Biochemist: A lone tryptophan sits among charged side chains at the site on our target, a DUF2642 domain-containing protein from Paenibacillus. The binder is an antibody Fv, numbered sequentially along each chain.

Target: MIEELRIAAMYHQRVILTLQDGDLITGVVEMSTDPTRVKIRCIDGLVWVPYEDIVNVNRLITLH

Starting design: VH: QVQLVQSGAEVKKPGSSVKVSCKASGGDFKSGILHWVRQAPGQGLEWMGEILLRKGRTDYNQRFKGRVTITADESTSTAYMELSSLRSEDTAVYYCAREVYNDDDVLLEIWGQGTLVTVSS VL: DIVMTQTPLSLSVTPGQPASISCRSSQSLLNSNGINDLHWYLQKPGQSPQLLIYEGSNRFSGVPDRFSGSGSGTDFTLKISRVEAEDVGVYYCMQDFQLPYTFGQGTKLEIK

Predicted complex (target, then binder):
Amino acid sequence: MIEELRIAAMYHQRVILTLQDGDLITGVVEMSTDPTRVKIRCIDGLVWVPYEDIVNVNRLITLH
Amino acid sequence: QVQLVQSGAEVKKPGSSVKVSCKASGGDFKSGILHWVRQAPGQGLEWMGEILLRKGRTDYNQRFKGRVTITADESTSTAYMELSSLRSEDTAVYYCAREVYNDDDVLLEIWGQGTLVTVSS
Amino acid sequence: DIVMTQTPLSLSVTPGQPASISCRSSQSLLNSNGINDLHWYLQKPGQSPQLLIYEGSNRFSGVPDRFSGSGSGTDFTLKISRVEAEDVGVYYCMQDFQLPYTFGQGTKLEIK
């Protein structure tokens, strides 16, 4: 889970996070020094998602 | 053109709660981030927390230890900040601020006028 | 918490002269996308704060080009090339690199 987020951050890939309540968060991953949460830059702004809330990470690959 | 109008000044006793409102006019209230920031008399700015308007997700400054609750009501275009177990050091001006991208992906940032909350015996 | 330290805390400037305000963070604010999560605000007397510079060096809409931001990582500078009377107030740097978001202690700019 965390490794997928680190890869997405390294390659500047967008992700879709599936949360425990079924909610979806889409954006660009920014890794910080926070040990408990990931920072996602969404169209709405910055969103902080606890790792424990994430049940799935889908990396989106741009073919441009 | 978009404005944030906050509720009026309040005087509270220690141990009580205060709920400050922040009403948006002009445009929708469906997207962006709304922050609460306070400023004690003669002091700097302190971030209290935020709400992601589209999803209702919140993040708080842990120094308040769960005394802060931020909510929003899309039907009235109003956000709220409730601070419980008030202490004299909670005397401050409380600001709401909203950031949102418009249809042209241009950042907009708007601040409310501030609400003075005085906590005294 | 990330500590944001501003210098000087007070600045008195003759109109038309330049001004420079420093902000130092206790850790790097350069995120994994190469963007500095550092922003500058002005609070004019009796007013709410207003955004001046975002992400280290980008002027917010409507901000005069005499305002500029520079720096990276832990050291940032706000410059005003020619101070005008309307520039008086308290300047704050702010980081959103990590929670909680934190402000510098402020720099009061006055005209002498």

Structural biologist: Structures and binding effects alike are computed here, not measured. That tryptophan, Trp48, lies in a target strand and meets VL CDR3. I label binder residues VH or VL; unlabelled ones are the target's.

Biochemist: What happens with VH E50I plus D59I?

Structural biologist: In CDR2, VH Glu50 grazes Leu46 and Trp48, while VH Asp59 brushes Arg37 and Trp48. The mutant ranks far worse than the start and has no reliable pose. Branched hydrophobic side chains may suit this partly charged patch poorly, though either change could be responsible.

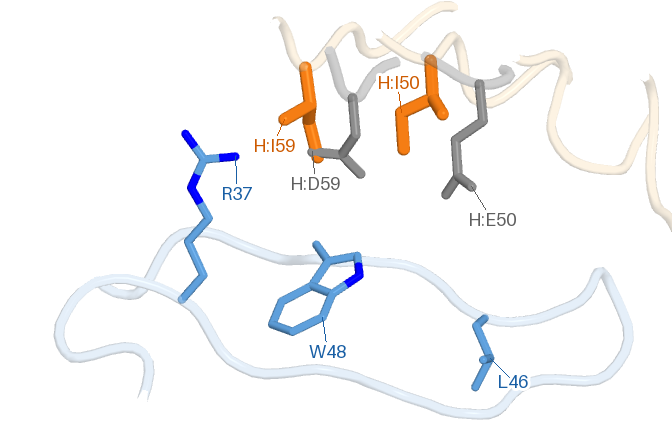
VH E50I and D59I near Arg37, Leu46 and Trp48, with old side chains gray, new ones orange and target residues blue. In every panel, a dashed line is a polar contact in that particular model; some don't hold up in repeat predictions, and the text doesn't count them.

Biochemist: And VL D96V?

Structural biologist: VL Asp96, in CDR3, rests against Leu46 and hydrogen-bonds to Lys39 through its backbone. The change is predicted to be neutral, so the start remains the working design. Valine only skims Lys39. VL Ser32 gains packing with Met31, perhaps offsetting contacts lost between VH Gly32 and Asp44 and between VL Asn31 and Glu30.

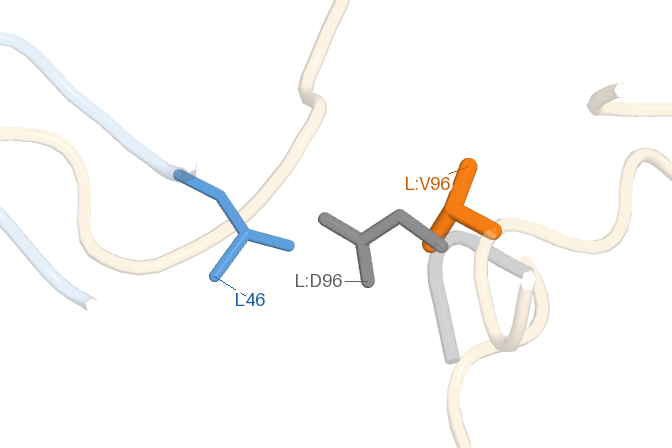
VL D96V beside Leu46.

Biochemist: What about VL D37W?

Structural biologist: VL Asp37, in CDR1, forms salt bridges with Lys39 and Arg41, although it lies near the like-charged Glu30. This is a far poorer predicted binder. No dependable pose emerges, plausibly because tryptophan removes the charge pairing and adds bulk.

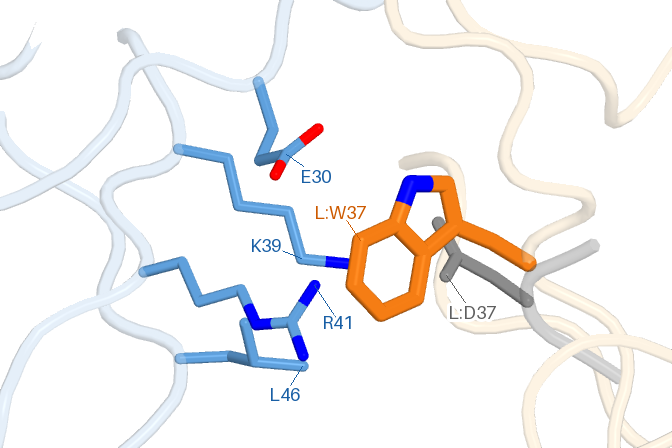
VL D37W with Glu30, Lys39 and Arg41.

Biochemist: How does VH G32E with VL L99V fare?

Structural biologist: The backbone of VH Gly32, in CDR1, hydrogen-bonds to Asp44, and VL Leu99, in CDR3, lies against Arg37 and Trp48. The pair ranks far worse, with its placement uncertain. Glutamate might repel Asp44, and valine might weaken the packing.

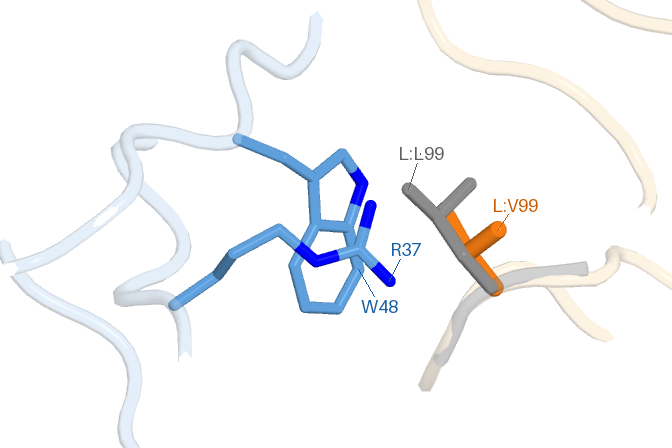
VL L99V beside Arg37 and Trp48.

Biochemist: And VH Y101W?

Structural biologist: VH Tyr101, in CDR3, just reaches Ile43. The ranking is essentially unchanged, and tyrosine stays. Tryptophan only brushes Ile43 and Gly45, so the larger ring probably buries little extra surface.

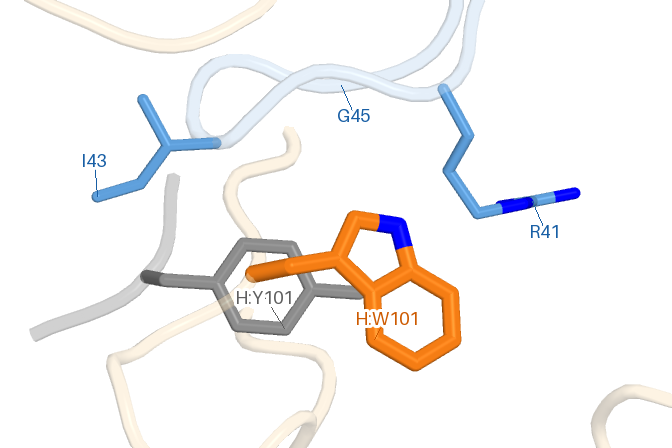
VH Y101W near Arg41, Ile43 and Gly45.

Biochemist: What do VL D37T and L99M do together?

Structural biologist: They replace the aspartate bridging Lys39 and Arg41 and the leucine against Arg37 and Trp48. The combination is predicted to be strongly deleterious. Without a trustworthy pose, lost charge is only a plausible cause, and methionine's share is unknown.

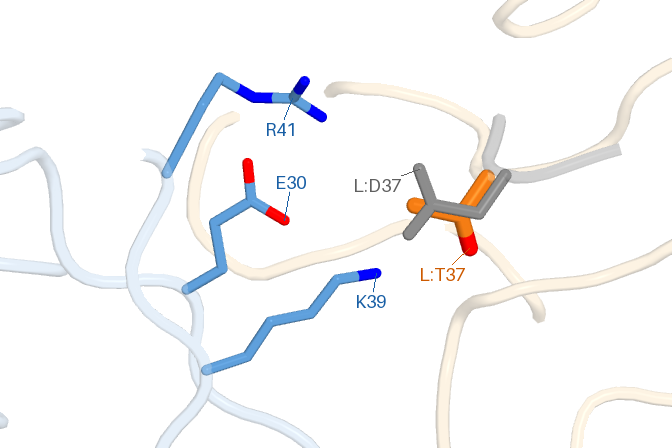
VL D37T with Glu30, Lys39 and Arg41.

Biochemist: And VL D96Q with L99V?

Structural biologist: The aspartate contacts Lys39 and Leu46, the leucine Arg37 and Trp48. This mutant ranks far worse and cannot be placed reliably. Altered VL CDR3 packing could explain it, but the pair does not reveal glutamine's own effect.

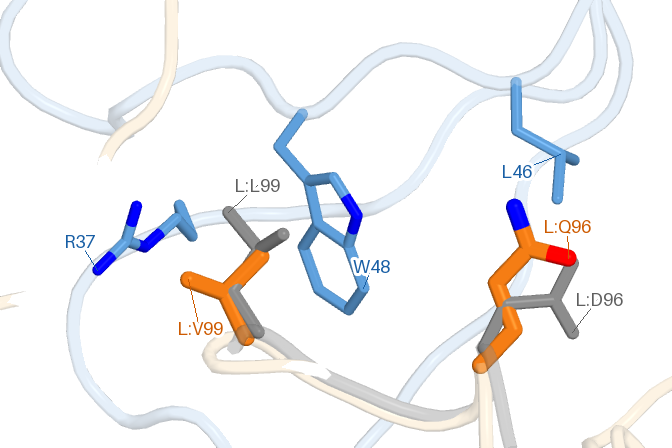
VL D96Q and L99V near Arg37, Leu46 and Trp48.

Biochemist: What of VH R57G plus E99D?

Structural biologist: VH Arg57, in CDR2, forms a salt bridge with Asp53, while VH Glu99, in CDR3, lightly contacts Asp44 and Gly45. The result is a much poorer predicted binder with no settled pose. Glycine gives up the charge and may loosen the loop; the shorter acid could also contribute.

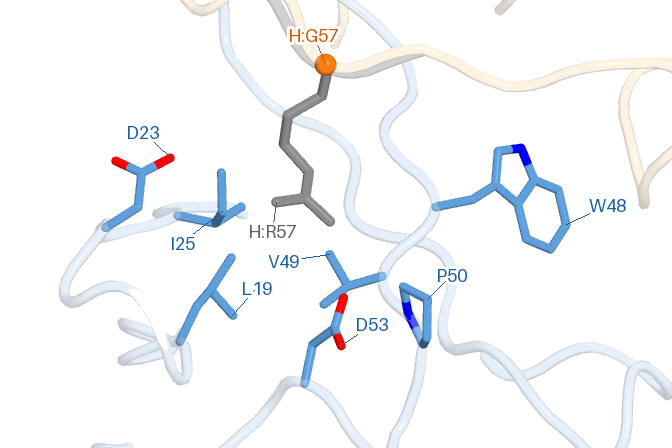
VH R57G, laid onto the working design's pose, near Trp48, Pro50 and Asp53.

Biochemist: How about VH G32Y?

Structural biologist: That glycine offers its backbone to Asp44. The mutant ranks worse, and its contacts are uncertain. The loop may need glycine's small size or backbone freedom.

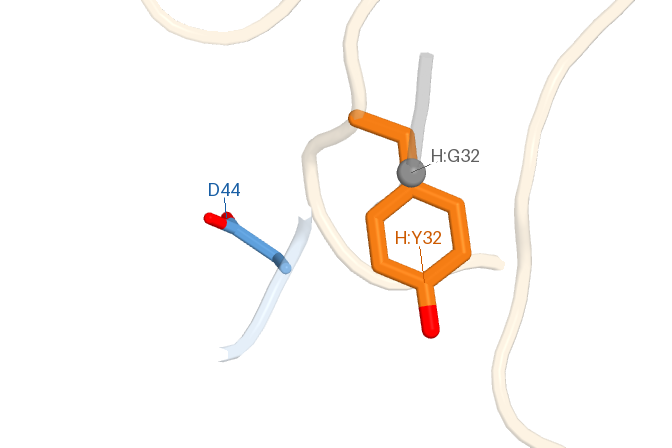
VH G32Y beside Asp44.

Biochemist: And VH Y101L with VL L99D?

Structural biologist: The tyrosine grazes Ile43, and the leucine leans on Arg37 and Trp48. Together the changes are predicted to be highly deleterious, leaving no credible pose. Aspartate seems a poor partner for the tryptophan ring, even with arginine nearby, though its effect is not isolated.

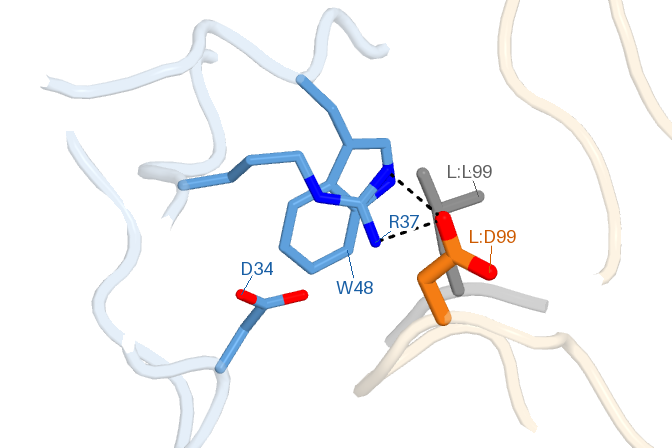
VL L99D with Asp34, Arg37 and Trp48.

Biochemist: What does VL L99V do alone?

Structural biologist: Now only the leucine against Arg37 and Trp48 is replaced. The mutant ranks far worse, without a reliable pose. Valine is shorter and branches closer to the backbone, so it probably cannot fill the same space. This change could suffice to explain both earlier pairs containing it.

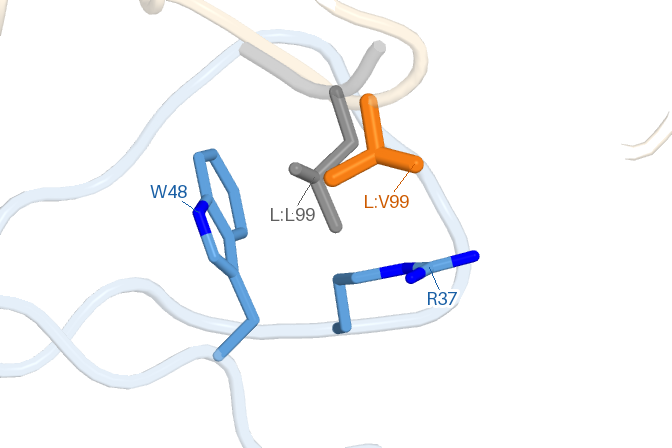
VL L99V next to Arg37 and Trp48.

Biochemist: And VH E99N with VL S32K?

Structural biologist: VH Glu99 skims Asp44 and Gly45; VL Ser32, in CDR1, hydrogen-bonds to the Met31 backbone. This is a far poorer predicted binder, and its placement is unclear. Lysine may crowd that backbone, or the glutamate may matter more than its light contacts suggest.

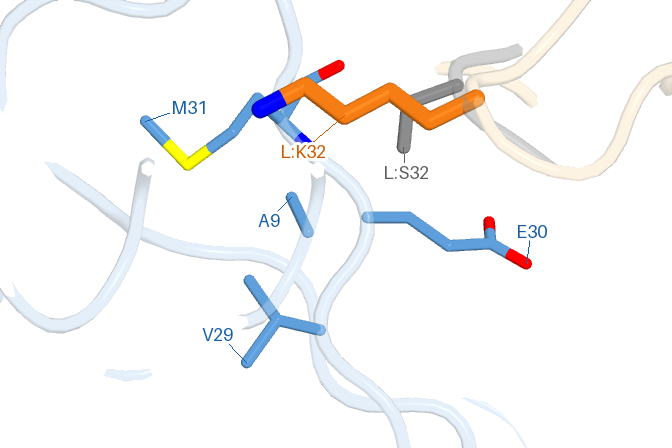
VL S32K, laid onto the working design's pose, near Ala9, Glu30 and Met31.

Biochemist: What about VL Q98Y?

Structural biologist: VL Gln98, in CDR3, hydrogen-bonds to Thr33. The change is predicted to be neutral and is not kept. Tyrosine lies against Thr33 and Asp34 in a target loop, apparently an even trade of hydrogen bonding for packing.

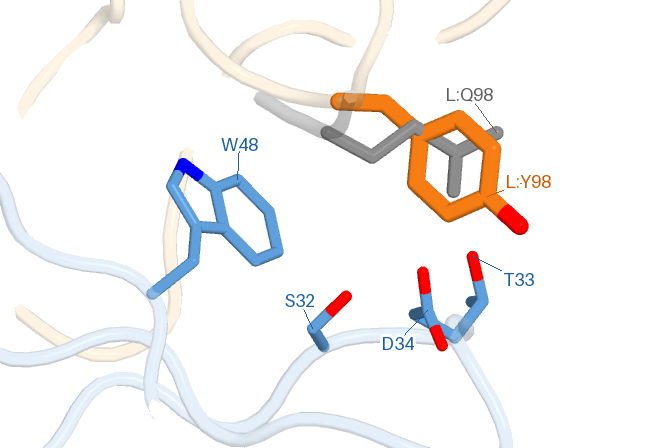
VL Q98Y with Thr33, Asp34 and Trp48.

Biochemist: How do VH V100R and VL N31S fare?

Structural biologist: VH Val100, in CDR3, has no persistent target contact, while VL Asn31, in CDR1, presses against Glu30 and hydrogen-bonds to it. The mutant ranks better and becomes the working design. Arginine also lacks a lasting contact, and serine merely grazes Glu30, but VH Ile33 gains packing with Leu46, and VL Asn33 with Glu30. The loops may settle differently; the contacts do not show which change helps.

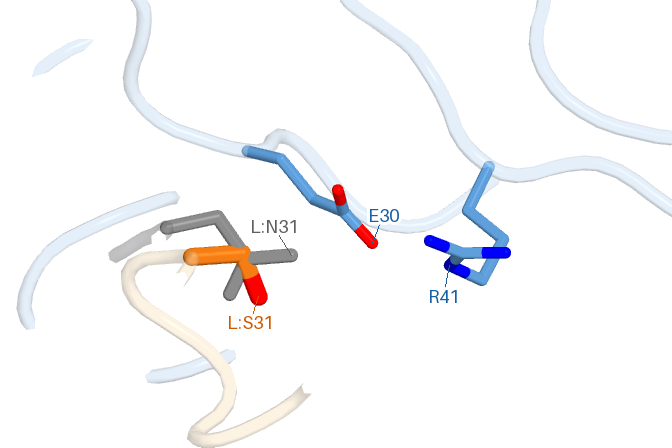
VL N31S near Glu30 and Arg41.

Biochemist: From there, VH R57K with VL N33S?

Structural biologist: VH Arg57 pairs with Asp53. VL Asn33, in CDR1, hydrogen-bonds to His12 and Glu30 and rests against the latter. The pair is predicted to be beneficial, and both changes carry forward. Lysine hydrogen-bonds to the Trp48 backbone, and serine keeps the Glu30 contacts but not His12.

Salt bridges appear from VH Arg54 to Asp23 and from VH Lys55 to Asp21, and VH Tyr101 settles against Ile43. These may outweigh the losses: VH Ile33 packing with Leu46, VH Arg54 packing with Asp44, and the VH Lys55 bond to the Leu24 backbone. Neither change can take sole credit.

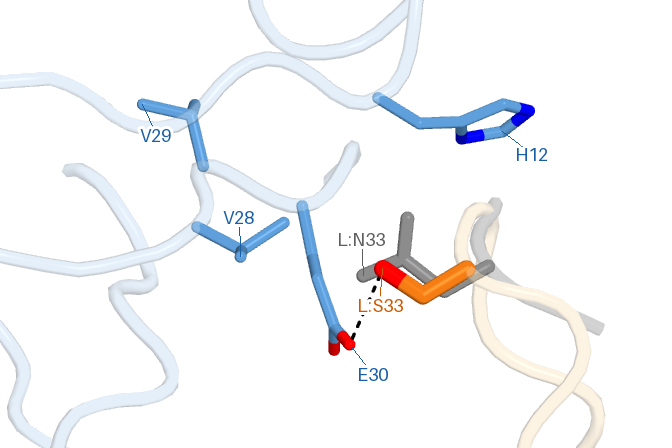
VL N33S with His12 and Glu30.

Biochemist: And VL S33T plus D37R?

Structural biologist: The serine bonds to Glu30, and the aspartate bridges Lys39 and Arg41. The mutant ranks far worse than the working design, with no convincing pose. Arginine probably repels those basic residues despite having Glu30 nearby. Threonine may contribute, but all the replacements of VL Asp37 share the loss of negative charge.

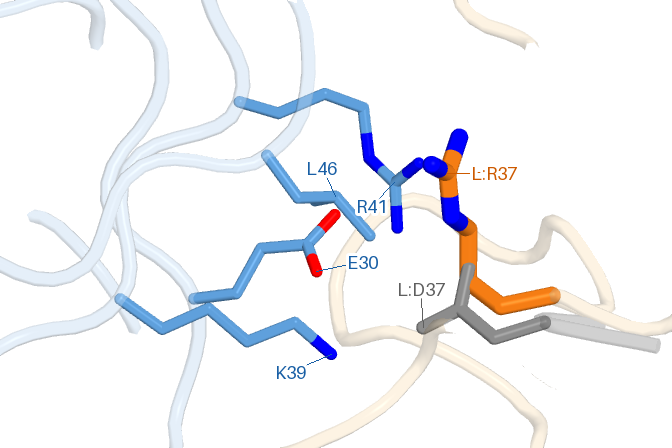
VL D37R, laid onto the working design's pose, near Glu30, Lys39 and Arg41.

Biochemist: What does VL D96V do in this background?

Structural biologist: Here the aspartate lies against Leu46 without its earlier backbone bond to Lys39. The mutant is a better predicted binder and becomes the working design. Valine lightly contacts Lys39 and Leu46, VL Leu99 regains packing with Arg37, and VL Glu55 loses a salt bridge to Arg41. Since the same change is neutral in the starting design, context matters; perhaps there is now less to lose, though the contacts give no clear explanation.

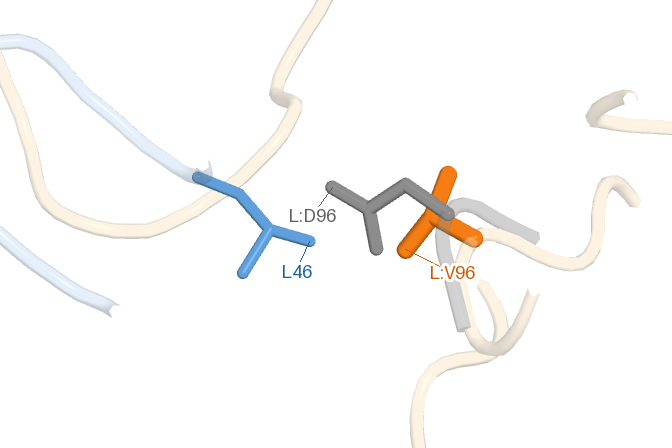
VL D96V next to Leu46.

Biochemist: And VH R54I with VL F97Y?

Structural biologist: VH Arg54, in CDR2, forms salt bridges with Asp23 and Asp44 and lies against the latter. The backbone of VL Phe97, in CDR3, bonds to Lys39. The pair is predicted to be strongly deleterious, and its pose is unresolved. Losing the salt bridges is a likely cause, although tyrosine's added hydroxyl could also interfere.

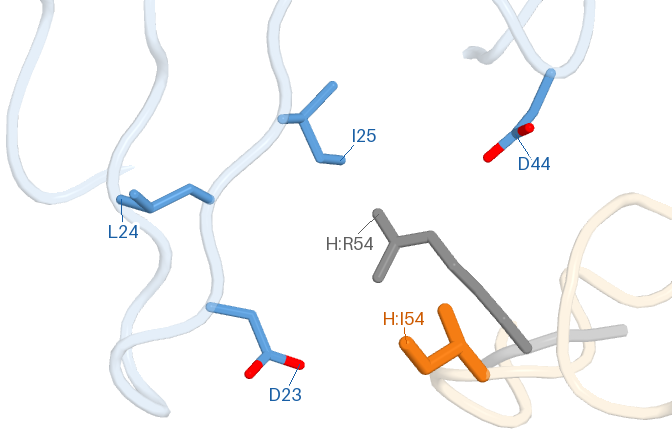
VH R54I near Asp23, Ile25 and Asp44.

Biochemist: Which design ranks best overall?

Structural biologist: The one carrying VH R57K and V100R with VL N31S, N33S and D96V. It ranks far better than the start, and its interface is predicted with moderate confidence.

Final design: VH: QVQLVQSGAEVKKPGSSVKVSCKASGGDFKSGILHWVRQAPGQGLEWMGEILLRKGKTDYNQRFKGRVTITADESTSTAYMELSSLRSEDTAVYYCARERYNDDDVLLEIWGQGTLVTVSS VL: DIVMTQTPLSLSVTPGQPASISCRSSQSLLSSSGINDLHWYLQKPGQSPQLLIYEGSNRFSGVPDRFSGSGSGTDFTLKISRVEAEDVGVYYCMQVFQLPYTFGQGTKLEIK

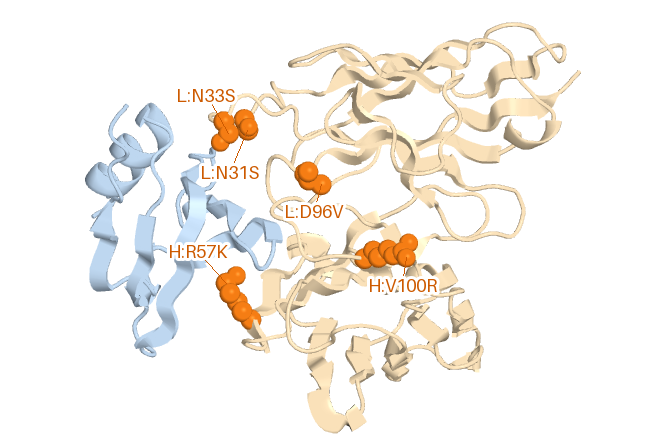
The final complex, with the target pale blue, the binder pale orange and side chains that differ from the start as orange spheres.

Biochemist: So what does this target want from a binder?

Structural biologist: The predictions favor matched charges around a closely fitted hydrophobic contact. The clearest preferences are VL Leu99 against Arg37 and Trp48, and acidic VL Asp37 facing Lys39 and Arg41. Basic VH Arg54 and Lys55 complement Asp21, Asp23 and Asp44, while acidic VH Asp59 and Asp105 meet Arg37 and Arg41, though no mutant isolates their roles.

Small polar serines at VL 31 and 33 near Glu30, and lysine at VH 57, are favored as parts of paired changes, and valine at VL 96 once those are present. The predictions argue against shortening VL Leu99, removing the charge of VL Asp37, or putting bulk at VH Gly32, and they show no gain from larger aromatic side chains at VH 101 or VL 98.